Engineer: The target is a glutaredoxin family protein from Betaproteobacteria: MPSMKLTLLSRSCCHLCSDMEAALAPLVDEFGVELEVLDVDDDAALLEVYDELVPVLLHDGVELCHYFLDVGRVRDHLRAMSSPIARQPSPSPSANGS

The starting binder is a nanobody: QVQLVESGGGLVQAGGSLRLSCAASGRTFSKYIMAWFRQAPGKEREFVAAVTSGGTTYYADSVKGRFTISRDNAKNTVFLQMNSLKPEDTAVYYCAAIDISASYGRSLDDYYWGQGTQVTVSS

The predicted pose of the binder on its target:
């Protein structure tokens, strides 16, 4: 079972949104994370706050990044939350961009 | 719609510097997020850097600390200052204009691309 869930706030017909979702796929696979994708246009409270920030990546309501995926920051965040001791992988950083 | 023309590419030795420019014409420049992407042979296009109309900047991890994006709204121009260049920075660099407001109207016309400028970093 995955140990944490990330939330991607997204919208239909948004290339920047689909690009962030695609860029997230390797991280989701690497860490076994549950990715929840929400359409801000379906929720008035989300729309009021995030309309001009979409796409936004959240963990427990806290923004990790918006517009463009910060791969390094997100990977470091996921490692910290899922690896309490000496489970850090050997350095072979991926260069990912959207 | 907007038209974008990149310039400033070329051949440079590793450790050197290069400054790319992207001139925009057409619709109002100030509403776009301006960005640079790059594509090396046999690889997918990848994000490099972006700057919002308000001046907030974003960078790929591979270029943080070496590249600086900036924009001049009066001249409708975006720049990419590239320092400490490495052979792995060799690519065609593309300027992009991103219209976030197009997604409010659920439009797929939210990216506009230039033709690209070649950067080659020799070791």
């Amino acid at each position: 079972m995955p140990s944490m869930k990330l939330t991607l706030l997204s919208r239909s017909c948004c290339h920047l949104c689909s690009d962030m979702e695609a860029a997230l796929a390797p991280l989701v696979d690497e860490f076994g994370v549950e990715l929840e994708v929400l359409d801000v246009d379906d929720d008035a409270a989300l729309l009021e706050v995030y309309d001009e920030l979409v796409p936004v990546l959240l963990h427990d309501g806290v923004e990790l990044c918006h517009y463009f995926l910060d791969v390094g920051r997100v990977r470091d965040h996921l490692r910290a939350m899922s690896s309490p001791i000496a489970r850090q992988p050997s350095p072979s950083p991926s260069a990912n961009g959207s | 719609q907007v038209q974008l023309v990149e310039s400033g590419g070329g051949l440079v030795q590793a450790g050197g510097s290069l400054r790319l420019s992207c001139a925009a014409s057409g619709r109002t420049f100030s509403k776009y997020i301006m960005a640079w992407f790059r594509q090396a042979p046999g690889k997918e296009r990848e994000f490099v850097a972006a700057v919002t109309s308000g001046g907030t900047t974003y960078y790929a991890d591979s270029v943080k600390g070496r590249f600086t994006i900036s924009r001049d709204n009066a001249k409708n121009t975006v720049f990419l200052q590239m320092n400490s260049l490495k052979p792995e920075d060799t690519a065609v660099y593309y300027c992009a204009a991103i219209d976030i407001s197009a997604s409010y109207g659920r439009s797929l016309d939210d990216y506009y691309w230039g033709q690209g400028t070649q950067v080659t970093v020799s070791s």

Where do they meet?

Analyst: The binder's CDR1, CDR2 and nearby framework cover target His66, Tyr67 and Phe68, while CDR3 reaches the stretch from target Arg11 to Leu16. Numbering is sequential along each chain. Every structure here, and every gain, loss or tie, is computed rather than measured.

Engineer: What happens with binder Ile33 to Leu and Tyr58 to His?

Analyst: Both original residues rest against target Tyr67 and Phe68, and Tyr58 hydrogen-bonds to target His66. Predicted binding is far weaker. No reliable pose emerges to explain why.

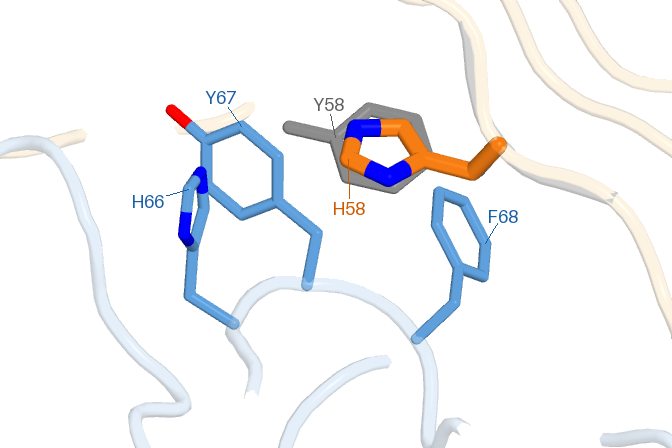
Tyr58 to His, overlaid on the earlier pose near target His66, Tyr67 and Phe68, with the old side chain gray, the new orange and target residues blue. Dashes in these pictures mark polar contacts in a single prediction; the description keeps to bonds found in a majority of the models.

Engineer: And Ile33 to Phe with Arg106 to His?

Analyst: Ile33 meets that aromatic pair, and Arg106 forms salt bridges with target Asp39 and Asp41. Predicted affinity is lower. The pose is uncertain, but added bulk or lost charge could be responsible.

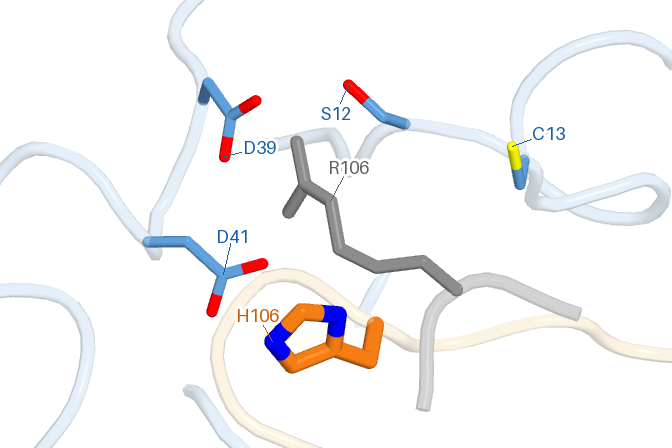
Arg106 to His near target Ser12, Cys13, Asp39 and Asp41.

Engineer: Ile33 to Leu with Thr52 to Glu?

Analyst: Both originals touch target Tyr67. Predicted affinity is about the same. The replacements keep their packing, though binder Ile98 and Ser103 lose some.

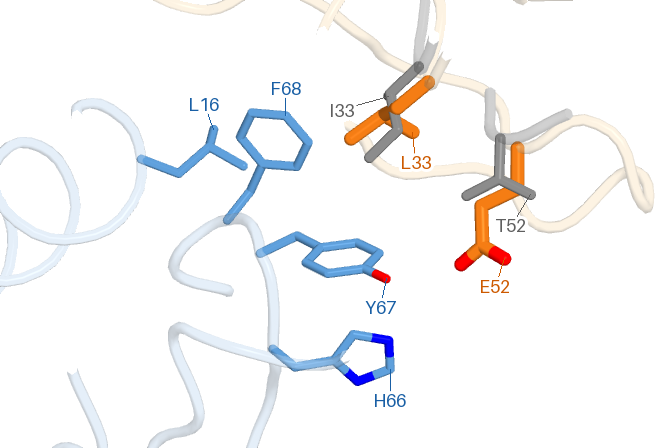
Ile33 to Leu and Thr52 to Glu near target Tyr67 and Phe68.

Engineer: Ile33 to Leu with Ala102 to Ser?

Analyst: Ile33 sits on the aromatic pair, while Ala102 has no steady partner. Predicted binding is stronger, making this the current lead. Leu33 keeps both rings, and Ser102 grazes target Arg11 and Asp51. A hydroxyl may suit that polar edge, but neither change is isolated.

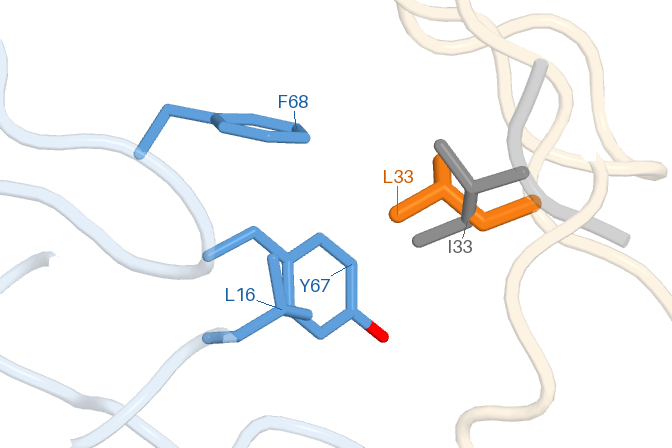
Ile33 to Leu near target Leu16, Tyr67 and Phe68.

Engineer: From that lead, Tyr58 to His and Ser107 to Tyr?

Analyst: Tyr58 touches target His66, Tyr67 and Phe68; Ser107 has no lasting contact. Predicted affinity is much lower. His58 keeps the hydrogen bond but loses Phe68, and Tyr107 only brushes target Cys13 and His15, perhaps too little to compensate.

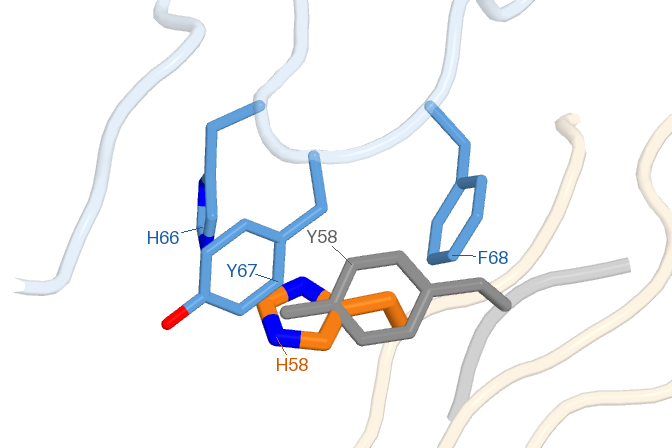
Tyr58 to His near target His66, Tyr67 and Phe68.

Engineer: What about Ile98 to Trp, Ile100 to Asn, Asp109 to Tyr and Tyr111 to Thr?

Analyst: Ile98 and Tyr111 lean on target Leu16, Ile100 meets target Tyr67, and Asp109 skims target His15. Predicted binding is far weaker, with no dependable pose. Reshaping so much hydrophobic packing may spoil the fit.

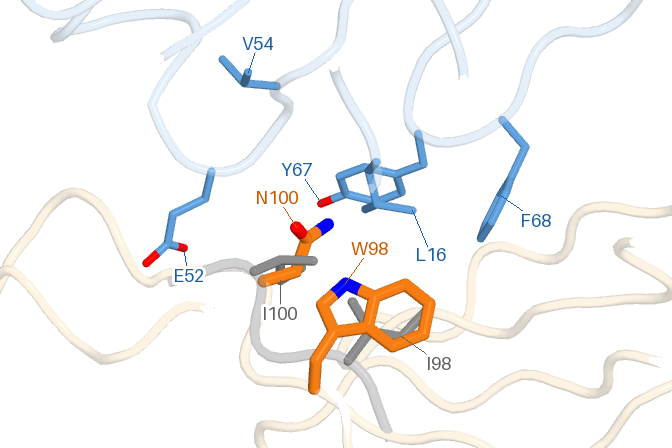
Ile100 to Asn and Ile98 to Trp, overlaid on the earlier pose near target Leu16 and Tyr67.

Engineer: Ser102 to Arg, Arg106 to Gly, Leu108 to Ile and Asp109 to Asn?

Analyst: In the current lead, Arg106 lies near the like-charged target Arg11, and the others make glancing contacts. Predicted affinity is lower. Arg102 gains salt bridges to target Asp41 and Asp51 but also approaches Arg11. That repulsion, or a loop loosened by glycine, may outweigh the gains.

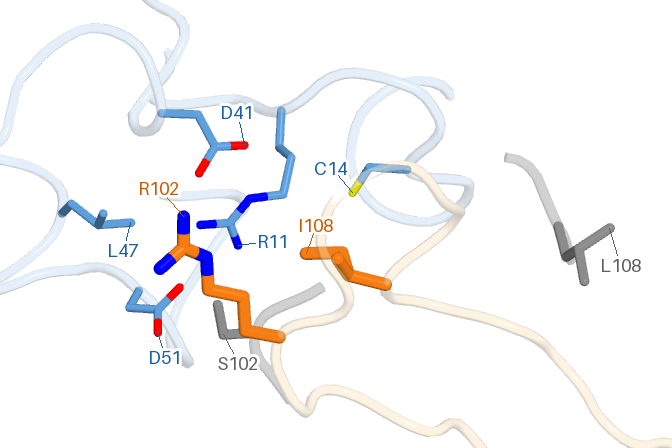
Ser102 to Arg and Leu108 to Ile near target Arg11, Asp41 and Asp51.

Engineer: Leu108 to Val with Asp109 to Gly?

Analyst: The originals graze target Cys13 and His15, respectively. Predicted binding is essentially unchanged, so the lead stays. Val108 meets target Arg11 and Gly109 forms a backbone hydrogen bond with target Leu16, possibly offset by added flexibility.

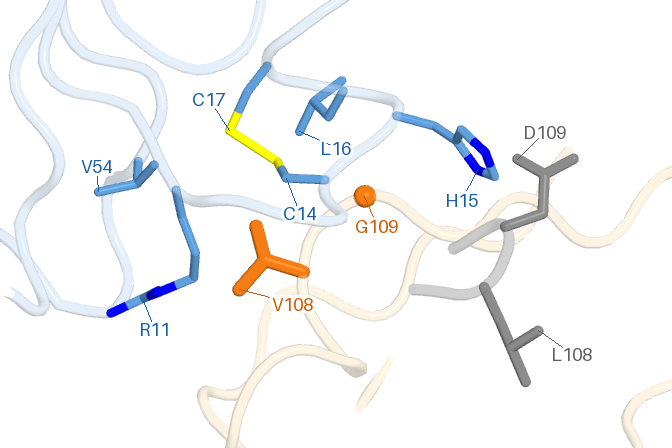
Leu108 to Val and Asp109 to Gly near target Arg11 and Leu16, with the old binder overlaid on the new pose.

Engineer: Tyr104 to Trp and Tyr111 to Ala?

Analyst: Tyr104 has no steady partner, while Tyr111 covers target His15 and Leu16. This round gives far lower predicted affinity and no reliable pose. Removing the Tyr111 ring is a plausible cause.

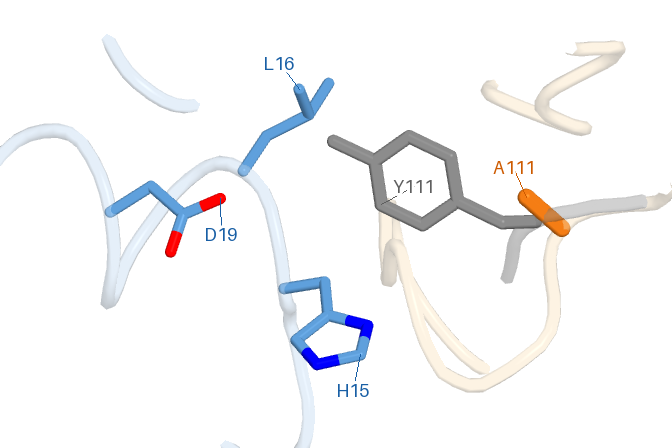
Tyr111 to Ala, overlaid on the earlier pose near target His15, Leu16 and Asp19.

Engineer: Tyr58 to Asn with Asp109 to Thr?

Analyst: Tyr58 spans the target's aromatic patch, and Asp109 skims target His15. Predicted binding is much weaker. The pose is unresolved, though asparagine may offer that patch too little surface.

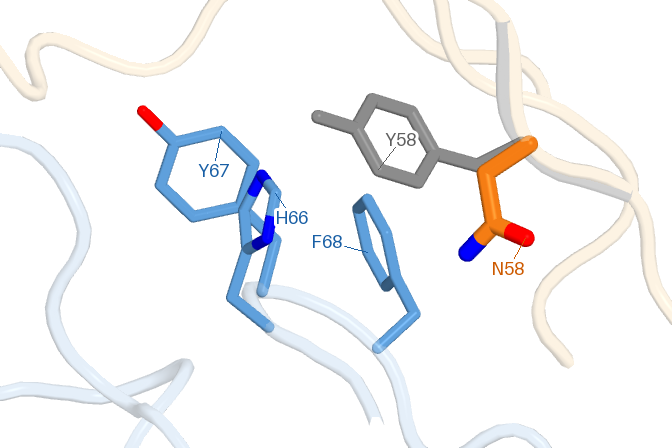
Tyr58 to Asn, overlaid on the earlier pose near target His66, Tyr67 and Phe68.

Engineer: Thr52 to Arg, Tyr104 to Asn, Arg106 to Tyr and Ser107 to Arg?

Analyst: Thr52 brushes target Tyr67, Arg106 is near target Arg11, and the others lack steady contacts. Predicted affinity is far lower. The pose shifts, and although Arg52 hydrogen-bonds to Tyr67, Arg107 lands near Arg11, where it is probably repelled.

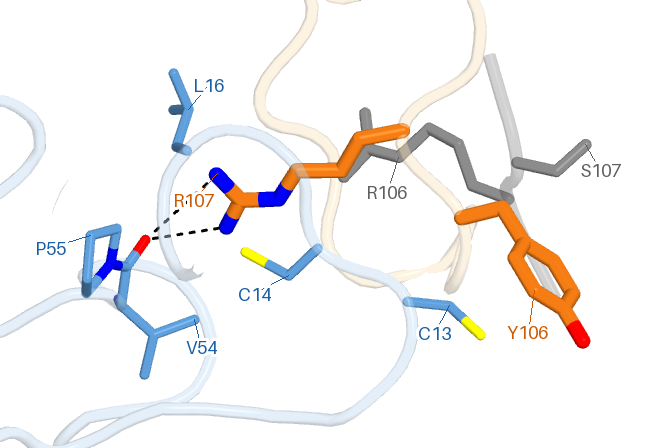
Ser107 to Arg and Arg106 to Tyr near target Cys13 and Val54, with the old binder overlaid on the new pose.

Engineer: Thr52 to Leu, Tyr104 to Val, Ser107 to Ala and Tyr111 to Val?

Analyst: Of these, only Tyr111 packs firmly, against target His15 and Leu16. Much weaker binding is predicted, without a trustworthy pose. Suspicion again falls on losing that ring, though it never changes alone.

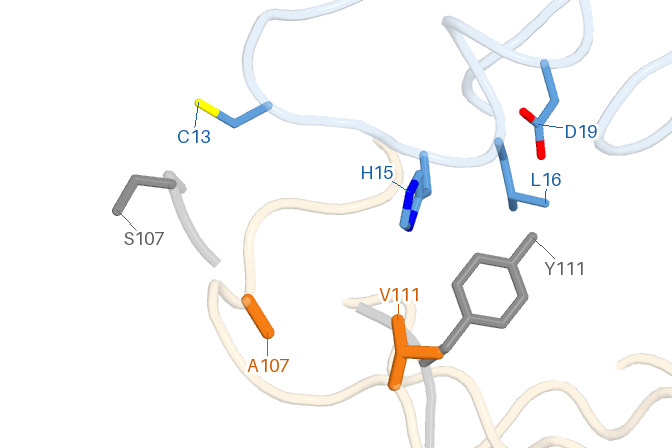
Tyr111 to Val and Ser107 to Ala, overlaid on the earlier pose near target Cys13, His15 and Leu16.

Engineer: Thr52 to Ile, Tyr58 to Leu, Ile100 to Val and Ser107 to Thr?

Analyst: The first three touch target Tyr67, Thr52 only lightly. Predicted affinity is far lower. No clear pose forms, perhaps because the aromatic patch loses both packing and a hydrogen bond.

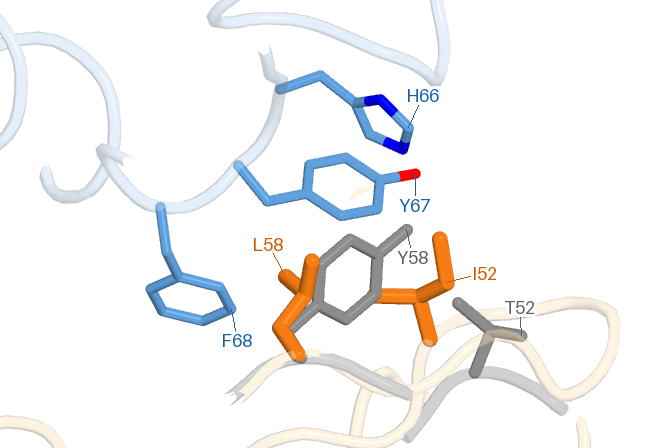
Tyr58 to Leu and Thr52 to Ile, overlaid on the earlier pose near target His66, Tyr67 and Phe68.

Engineer: Thr52 to Glu, Tyr58 to His, Ser107 to Tyr and Leu108 to Ser?

Analyst: Tyr58 holds the aromatic patch, Thr52 and Leu108 graze target Tyr67 and Cys13, and Ser107 has no steady partner. Predicted binding is far stronger, and all four changes enter the current lead.

Binder Glu52 and His58 both hydrogen-bond to target His66, and rest on Tyr67 and Phe68, respectively. Tyr107 nestles against target Arg11, Cys13, Cys14 and Val54, while Ser108 only brushes Cys13. Since His58 and Tyr107 fare poorly as a pair, Glu52, Ser108 or both make the difference, perhaps by letting the rings settle.

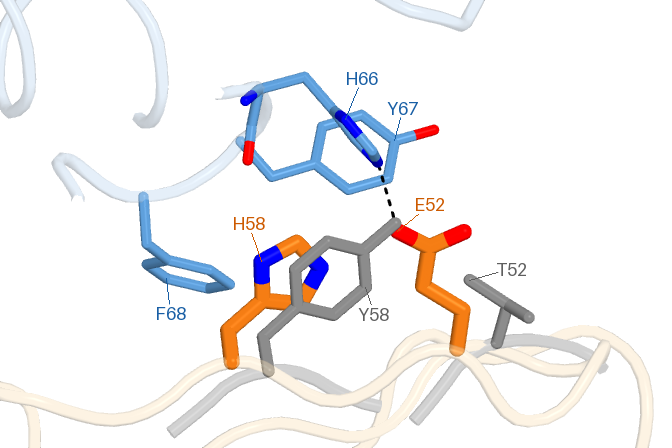
Tyr58 to His and Thr52 to Glu near target His66, Tyr67 and Phe68.

Engineer: From there, binder Leu33 to Met, Glu52 to Arg, His58 to Arg and Asp109 to Ser?

Analyst: The first three hold the aromatic patch, and Asp109 now hydrogen-bonds to target His15 and Leu16. Predicted affinity is much lower, with no reliable pose. Two arginines may crowd the patch, and serine may not sustain those bonds.

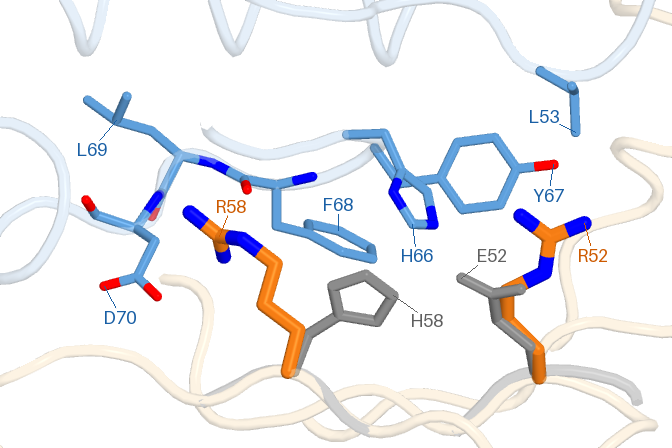
His58 to Arg and Glu52 to Arg, overlaid on the earlier pose near target His66, Tyr67 and Phe68.

Engineer: Leu33 to Ala, Ala50 to Ile, Asp109 to Ala and Tyr111 to Lys?

Analyst: Leu33 and Ala50 touch target Phe68; Asp109 grips target His15, which Tyr111 now only skims. Predicted binding is far weaker. The binder adopts a different pose, at target Asp43, Ala45 and Val49, suggesting that it no longer fits the original site.

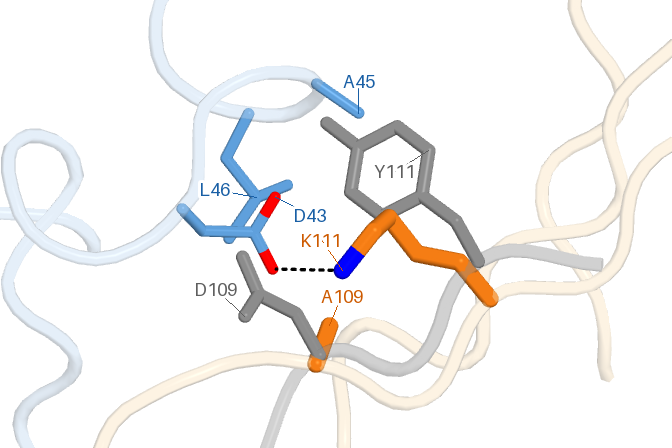
Asp109 to Ala and Tyr111 to Lys near target Asp43 and Ala45, with the old binder overlaid on the new pose.

Engineer: Binder Glu52 to Leu with Asp109 to Pro?

Analyst: The originals hydrogen-bond to target His66 and His15, respectively. Far lower affinity is predicted, and the pose is uncertain. Neither new side chain can hydrogen-bond and proline constrains the backbone, which could explain the loss.

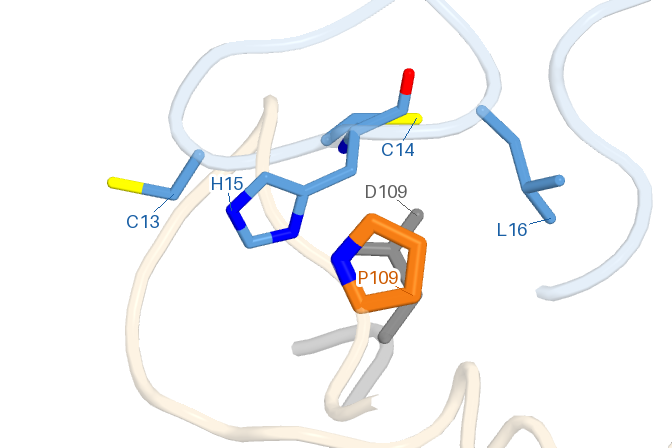
Asp109 to Pro, overlaid on the earlier pose near target Cys14, His15 and Leu16.

Engineer: And binder Glu52 to Val with Asp109 to Tyr?

Analyst: The originals make those same hydrogen bonds. Predicted binding is much weaker, with no dependable pose. Valine cannot bond to target His66, and tyrosine is probably too bulky for aspartate's place.

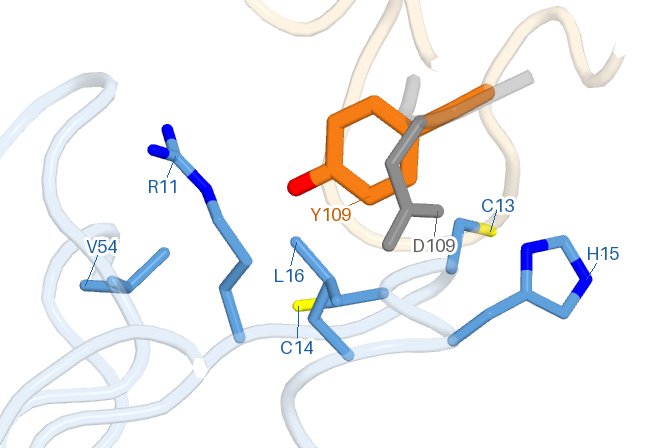
Asp109 to Tyr, overlaid on the earlier pose near target Cys14, His15 and Leu16.

Engineer: Which design is best overall?

Analyst: The one carrying Ile33 to Leu, Thr52 to Glu, Tyr58 to His, Ala102 to Ser, Ser107 to Tyr and Leu108 to Ser. Its interface is confidently modelled, and its predicted affinity is far higher than the starting design's.

Its sequence is: QVQLVESGGGLVQAGGSLRLSCAASGRTFSKYLMAWFRQAPGKEREFVAAVESGGTTHYADSVKGRFTISRDNAKNTVFLQMNSLKPEDTAVYYCAAIDISSSYGRYSDDYYWGQGTQVTVSS

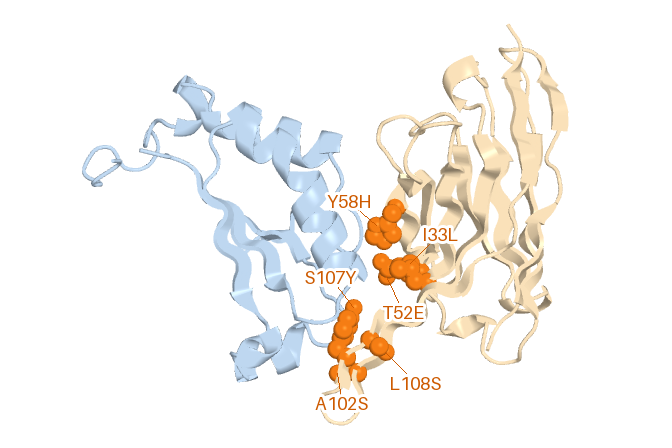
The final complex, with the target pale blue, the binder pale orange and side chains that differ from the start as orange spheres.

Engineer: What does this target want from a binder?

Analyst: The predictions favor holding two patches. Around target His66, Tyr67 and Phe68, they favor hydrophobic binder Leu33, Phe47 and Ala50, with Glu52 and His58 supplying hydrogen bonds. Nearby, binder Lys64 pairs with target Asp70.

Along target Arg11 to Leu16, they favor an aromatic ring at binder position 107, a compact hydrogen-bond acceptor like Asp109, and aliphatic Ile98 and Ile100. Binder Ser102 adds hydrogen bonds to target Asp51 and Glu52.

They disfavor combinations that remove the ring at binder position 58 or 111, add positive charge near target Arg11, or replace Asp109 once it is engaged. These preferences come from grouped changes and depend on context: His58 and Tyr107 are favored here only alongside Glu52 and Ser108.